# A nanobody against a Clostridium beijerinckii phage protein

Target, a phage protein from Clostridium beijerinckii or possibly one domain of it: MGTKMTIFFRKSTGDLADIIQGEQTMDMYGELKTDYELIYSFVVVDFDEYVMKNSRLFCIVDGKVKLKDVDELKKYM

Starting nanobody: EVQLLESGGGLVQAGDSLRLSCAASGRTSSILAMGWFRQAPGKEREFVAAIFRYGGTTYYADSVKGRFTISRDNAKNTVYLQMNSLKPEDTAIYYCAARLPLSVFPNYDPDAYNYWGQGTQVTVSS

Predicted starting complex, target first:
């Protein structure tokens, strides 16, 4: 069962950068990994189709998936 | 810039096999994943399959699992779609697509893909 997803995010802001079904690491970026590790990190969480389809509404705070604040969400309306 | 060129489409009968190819050229080193979408007349473009460059992870639409196989030749920057046990409902224009890193769209969403081929027609007669 595909029970996991991987969320790549910008370390300084928590902004989502990539979202992939399944378990991945920074190795997914291949030769870009060394540069990308300076800026991005990742978490592996339980698969959530709503989060995956609506990733722009979410960010990572302290390693957890959170909805963005109301003011930030208005950028996407 | 990336250019994608599909080949291998054609007219076949139900039960036949076809193999599609998609060759990538240009600045291909940044491509994270390549895949196939298809569009039948009057319908929206739908996801078929995708393969990631590193690790070779594959994804398939439920409608093609067990019948279609996506594969990749990194040295040639080419992906293939082996389509077995073809059905009339597989009739569509098949589009190759390439995904760059840093996309917040899921791999089954066309918006995750930055470059598209011109399409190749697959017609499956009964």

Numbering runs sequentially along each chain, without an antibody scheme. The site centers on the target's strand from A17 to Q21, flanked by M28, Y29, Y36 and Y40 on one side and a helix bearing M52, K53, S55 and R56 on the other. The binder's CDR3 runs along the strand, while CDR1 and CDR2 lie around target M28.

All structures are modelled, and each outcome comes from comparing predicted interface scores, with nothing measured. Each step mutates the parent sequence, meaning the best binder up to that point.

## The surface around target M28 and Y29

Step 1 changes L to M at position 32 and R to F at position 99, and the result is far inferior by the score. In the parent, L32 rests against target M28 and Y29, and R99 forms a salt bridge with target D18. Phenylalanine cannot pair with that acid, a plausible cause, but the mutant's placement is too uncertain to read its contacts.

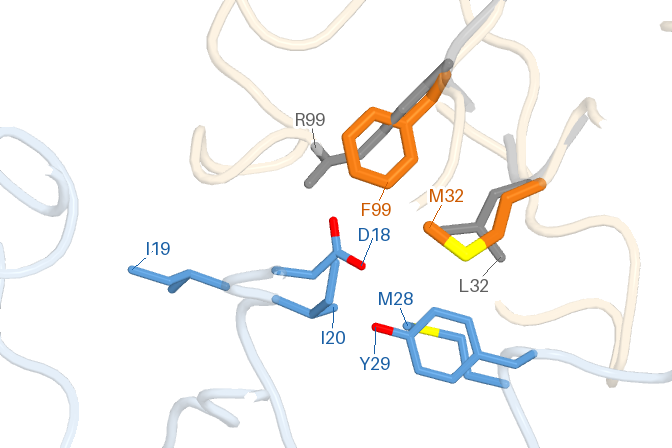
L to M at 32 and R to F at 99 near target D18, M28 and Y29, with old side chains gray, new ones orange and target residues blue. The close-ups each come from a single predicted structure, whose polar contacts are dashed; some don't hold up in repeat predictions, and the text doesn't count them.

Step 2 makes L to A at position 32, Y to F at position 54 and Y to H at position 59. A weaker binder is expected. F54 still covers target M28, Y29 and G30, and H59 keeps the hydrogen bond to the backbone of target Q21. The short A32 loses hold of the target, which may be the cost, even though binder L102 picks up target A17 and Y29.

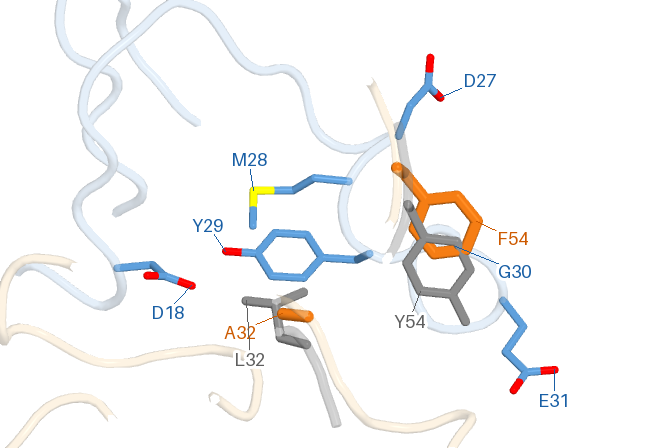
Y to F at 54 and L to A at 32, with target M28, Y29 and G30.

Step 3, Y to F at position 54 with L to G at position 102, is inferior by the score. F54 keeps the tyrosine's contacts. G102 retains the backbone hydrogen bond to target D18 but has no side chain to lay against target Y36 and Y40, the likelier loss in this parent.

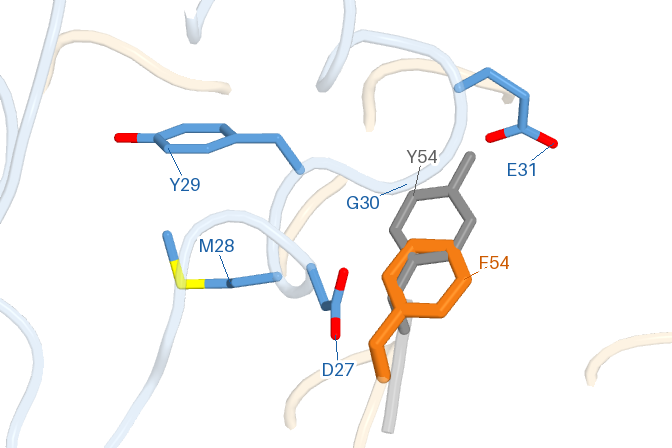
Y to F at 54, beside target M28, Y29 and G30.

## CDR3 along the target strand

With T to S at position 57 and S to D at position 103, step 4 is expected to bind more weakly. S57 gains a hydrogen bond to target Q24, and D103 preserves the backbone bonds to target A17 and D18. No lost contact explains the result, though a new acid near target D18 may be repelled.

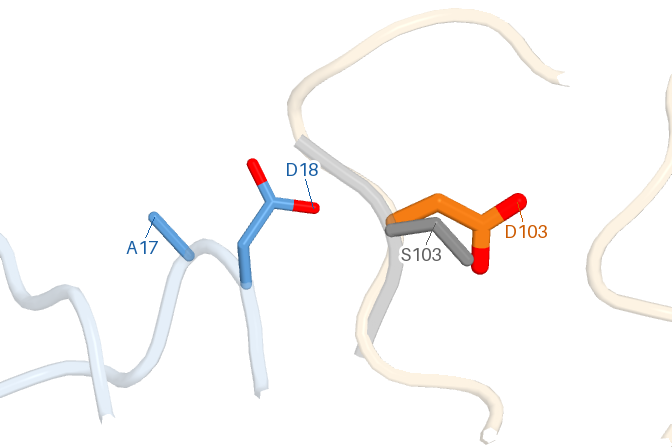
S to D at 103, next to target A17 and D18.

Step 5 brings S to T at position 29 and V to I at position 104. It is superior by the score and becomes the parent sequence. Either residue at 29 only grazes target E31. I104 keeps the valine's contacts with target L16 and A17 and its backbone bond to target S55, and also reaches target R56. That reach may help, but the mutations are not tested separately.

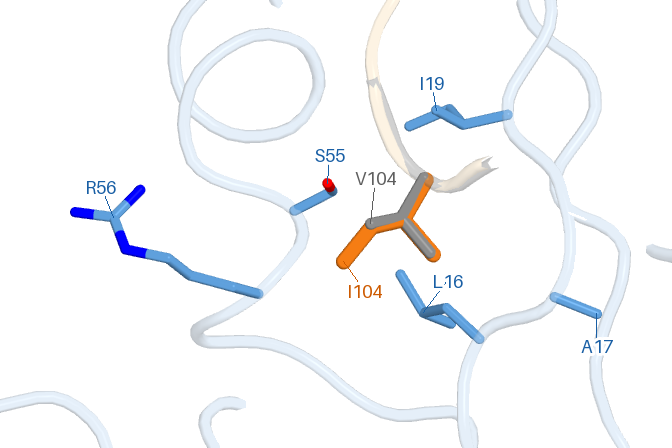
V to I at 104, among target L16, A17, S55 and R56.

In step 6, R to K at position 99 and L to I at position 102 leave the score about level, so the parent stays. Lysine maintains the salt bridge to target D18, and isoleucine still meets target Y36 and Y40. Contact with target A17 passes from binder I104 to I102. Both mutations conserve the side chain's chemistry, which fits the outcome.

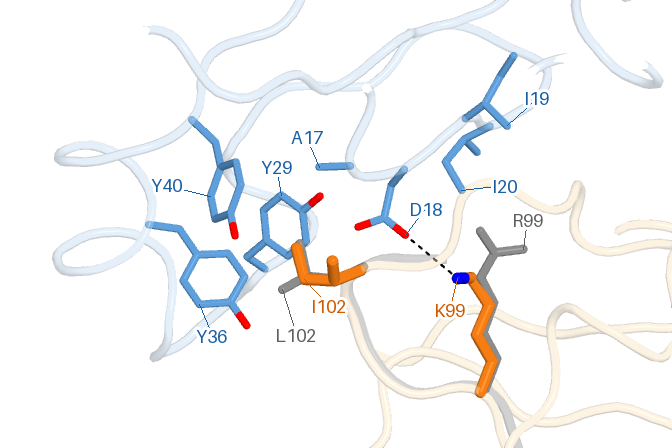
L to I at 102 and R to K at 99, with target D18, Y36 and Y40.

Step 7 combines T to S at position 29 with P to L at position 106 and is inferior by the score. Position 29 remains peripheral. Where proline touches target M52, leucine spreads over target I19, I20, Q21 and F47 as well. However, binder I104 loses its bond to target S55 and binder Y108 leaves target K53, suggesting that the larger, less rigid residue displaces the loop.

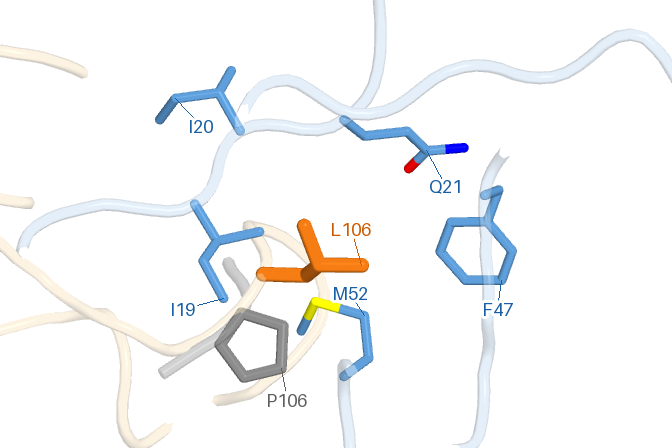
P to L at 106, with target I19, I20, Q21, F47 and M52.

## CDR2 beside target I20 and Q21

Step 8 introduces F to Y at position 52 and Y to E at position 59, giving what is expected to be a weaker binder. Y52 keeps target I20 but loses target M28. E59 gives up both the ring's packing against target Q21 and the hydrogen bond to its backbone.

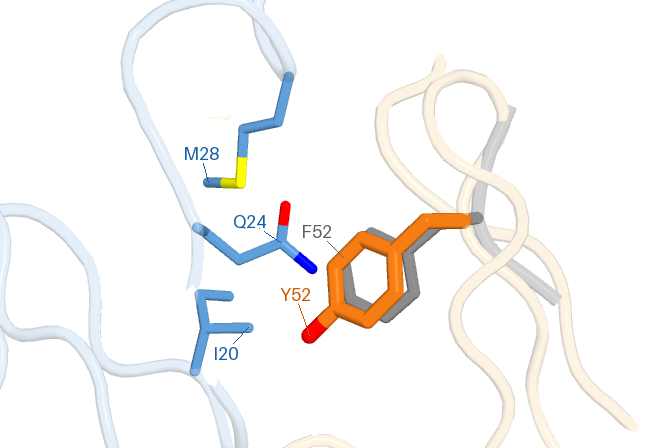
F to Y at 52, near target I20, Q24 and M28.

Step 9 makes F to Y at position 52 and F to Y at position 105. A stronger binder is expected, and this is the new parent sequence. Y52 now touches both target I20 and M28, and binder Y59 gains I20, while binder S103 loses its bond to target D18. Y105, like phenylalanine, only brushes target I19. Neither hydroxyl has a clear role, but the comparison points to E59 as the likely problem in step 8.

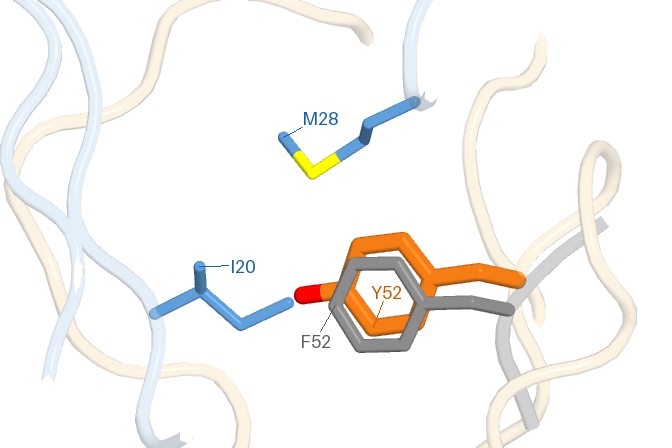
F to Y at 52, against target I20 and M28.

## The CDR3 tip and the contacts flanking it

Step 10, L to G at position 102 and P to A at position 110, is far inferior by the score. This parent's L102 lies against target A17, Y29, Y36 and Y40, and glycine keeps only the backbone bond to target D18. Binder Y59 also loses target I20, and binder Y108 loses target M52. Position 110 makes no lasting contact either way, though its proline may support the loop.

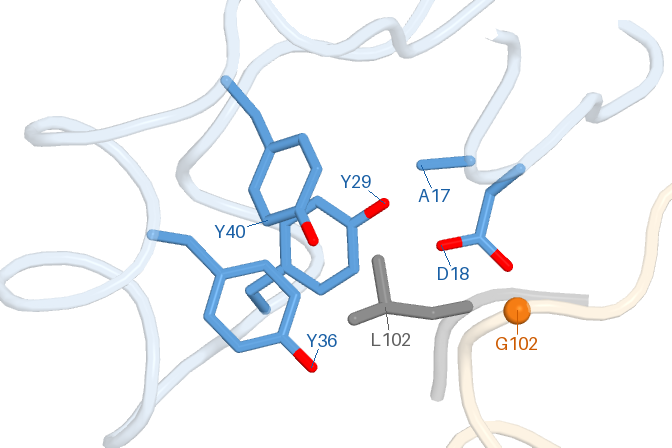
L to G at 102, with target A17, D18, Y29, Y36 and Y40.

Step 11 carries Y to E at position 59, P to F at position 106 and Y to W at position 108. The design is expected to be a much weaker binder. E59 loses the tyrosine's packing with target M1, I20 and Q21, along with its hydrogen bond. F106 touches target M52 and K53, while W108, unlike tyrosine, scarcely reaches that helix. The two bulkier rings may compete for one surface.

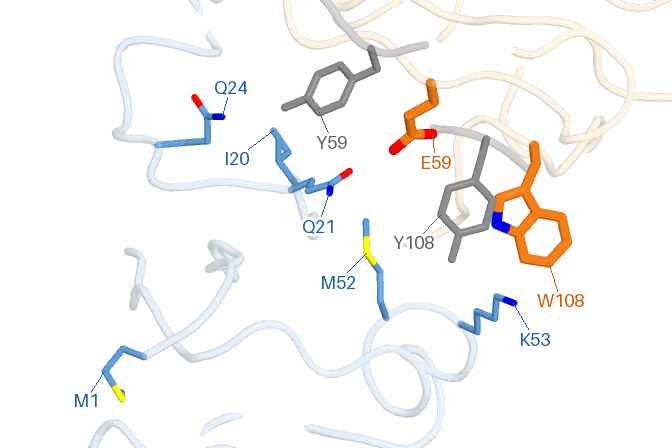
Y to E at 59 and Y to W at 108, with target I20, Q21, M52 and K53.

In step 12, L to R at position 102 and S to Q at position 103 prove far inferior by the score. R102 hydrogen-bonds to target Y40 but gives up target A17, Y29 and Y36, and brings a positive charge close to target R10. Q103 keeps the backbone pairing with target A17, so repulsion and lost nonpolar contact at 102 seem the likelier causes.

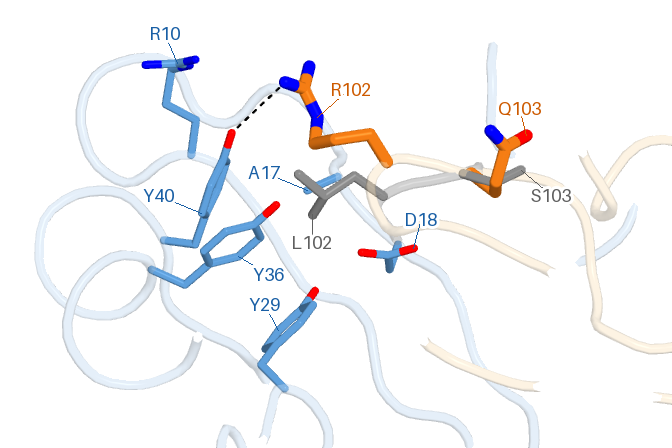
L to R at 102 and S to Q at 103, near target R10, A17, Y36 and Y40.

Step 13 makes L to F at position 102, I to V at position 104 and Y to S at position 105, and much weaker binding is expected. F102 loses target Y29, V104 falls short of target R56, and S105 stays marginal to target I19. Binder Y59 and Y108 lose target I20 and M52, respectively. No single mutation can be blamed.

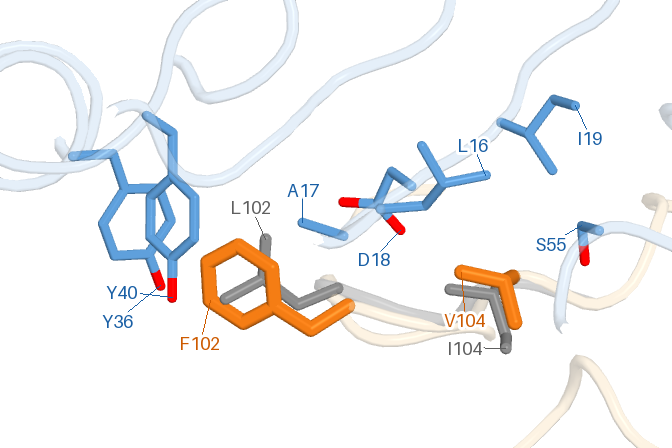
I to V at 104 and L to F at 102, with target L16, A17, Y36 and Y40.

Y to S at position 59 and I to V at position 104 make step 14 far inferior by the score. Serine is apparently too short to reach the target, so the packing and hydrogen bond at target Q21 disappear. V104 keeps target L16 and R56, but both it and binder L102 lose their packing with target A17.

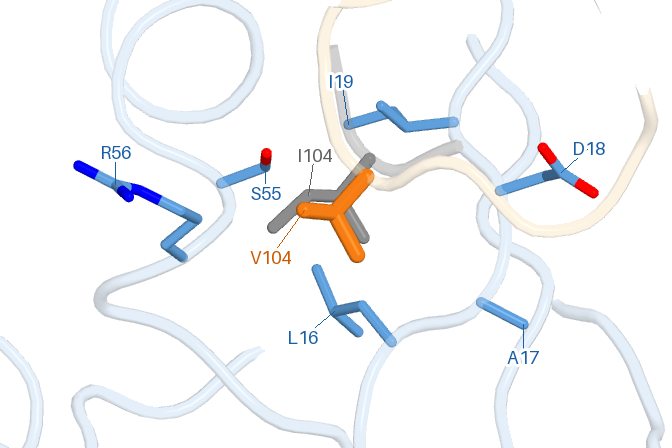
I to V at 104, with target L16, A17, S55 and R56.

Step 15 pairs L to N at position 102 with S to M at position 103 and is expected to bind far more weakly. M103 preserves the backbone pairing with target A17. N102 retains only its backbone bond to target D18, and its polar amide seems a poor match for the target tyrosines that leucine covers.

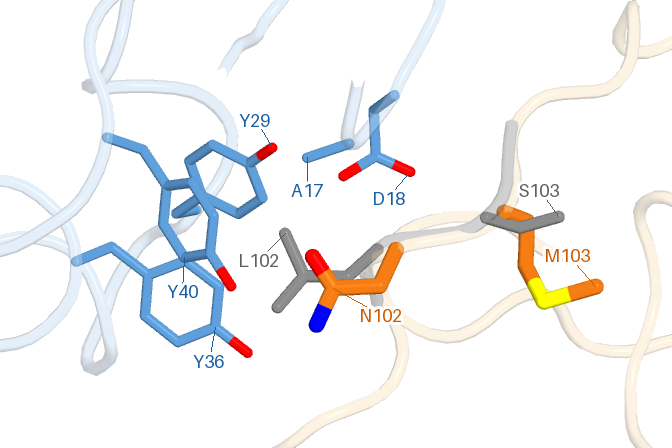
L to N at 102 and S to M at 103, near target A17, D18, Y36 and Y40.

Step 16 restores starting residues through Y to F at position 52, I to V at position 104 and Y to F at position 105. It is far inferior by the score. The contacts shift modestly: V104 loses target R56, binder Y59 loses target I20, and binder S103 regains its bond to target D18. Since T29 remains, that mutation alone probably does not account for the earlier gains.

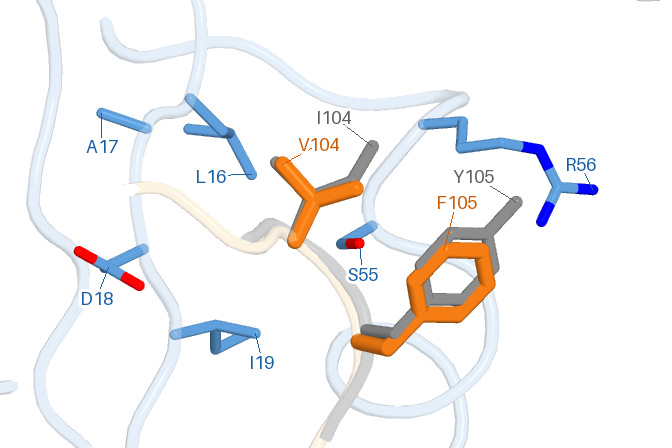
I to V at 104 and Y to F at 105, with target L16, A17, I19 and R56.

For step 17, T to R at position 57 and Y to R at position 59, the expectation is a much weaker binder. R57 trades threonine's hydrogen bond with target Q24 for one to the backbone of target E23. R59 still bonds to target Q21 but no longer covers target M1 and I20, suggesting that the aromatic ring supplies more than a hydrogen bond.

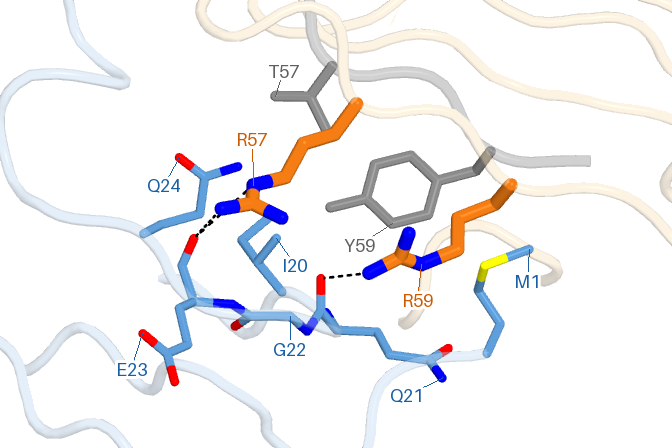
Y to R at 59 and T to R at 57, with target I20, Q21, E23 and Q24.

Step 18 makes R to K at position 99, I to G at position 104 and Y to L at position 105. Superior by the score, it becomes the parent sequence. K99 keeps the salt bridge to target D18. G104 gives up side-chain packing, keeps its bond to target S55 and gains a backbone-to-backbone bond with target A17. L105 lightly touches target I19, S55 and R56. Glycine's flexibility may let the loop pair more closely with the strand, offsetting the lost contacts of binder T57 with target Q24 and binder L102 with target A17, though the credit cannot be divided.

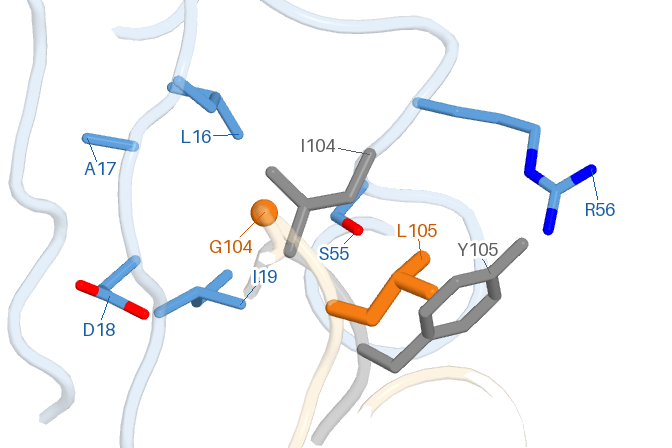
I to G at 104 and Y to L at 105, with target A17, I19, S55 and R56.

Step 19 applies Y to F at position 54 and L to G at position 102. The score is essentially unchanged, and the parent is kept. F54 shifts from target M28 toward E31. G102 loses target Y36, Y40 and D18 but pairs with the backbone of target A17. Binder Y108 leaves target K53, while binder D109 gains a salt bridge to target R56. The same mutations are inferior in step 3, so this altered loop may be able to compensate for losing leucine.

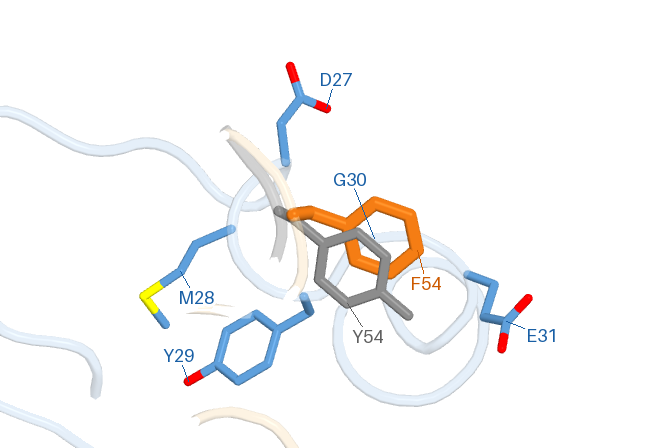
Y to F at 54, near target M28, Y29, G30 and E31.

## The complete interface

The best design overall comes from step 18: EVQLLESGGGLVQAGDSLRLSCAASGRTTSILAMGWFRQAPGKEREFVAAIYRYGGTTYYADSVKGRFTISRDNAKNTVYLQMNSLKPEDTAIYYCAAKLPLSGLPNYDPDAYNYWGQGTQVTVSS

Relative to the start, it carries S to T at position 29, F to Y at position 52, R to K at position 99, V to G at position 104 and F to L at position 105. It is far superior by the score, and its interface is predicted with confidence.

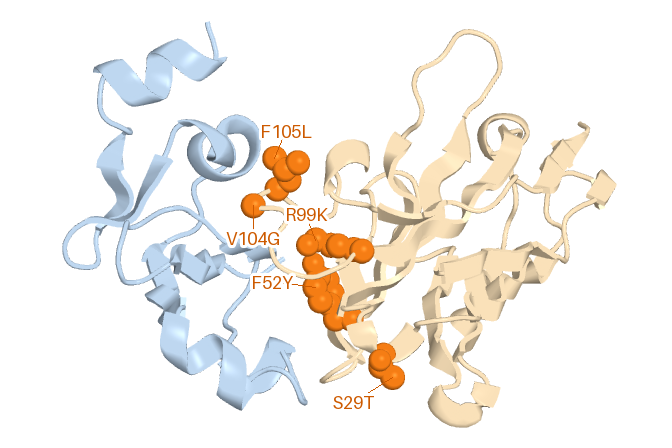
The final complex, with the target pale blue, the binder pale orange and side chains that differ from the start as orange spheres.

The predictions favor a CDR3 whose backbone at positions 102 to 104 hydrogen-bonds to target A17, D18 and S55, with a positive side chain, R or K, at 99 facing target D18. Position 104 does well as isoleucine, or as glycine alongside L105. At 102, leucine or isoleucine suits target Y36 and Y40, while glycine is tolerated only in the final background. Binder P106 and Y108 are worth keeping against the target's M52 helix.

Outside CDR3, the predictions favor binder L32 and aromatic rings at 52 and 54 around target M28, and tyrosine at 59 against target I20 and Q21. With the caution that every mutation is tested alongside others, they disfavor small or charged residues at 59, arginine or asparagine at 102, an acid at 103, bulk at 106 and loss of the charge at 99.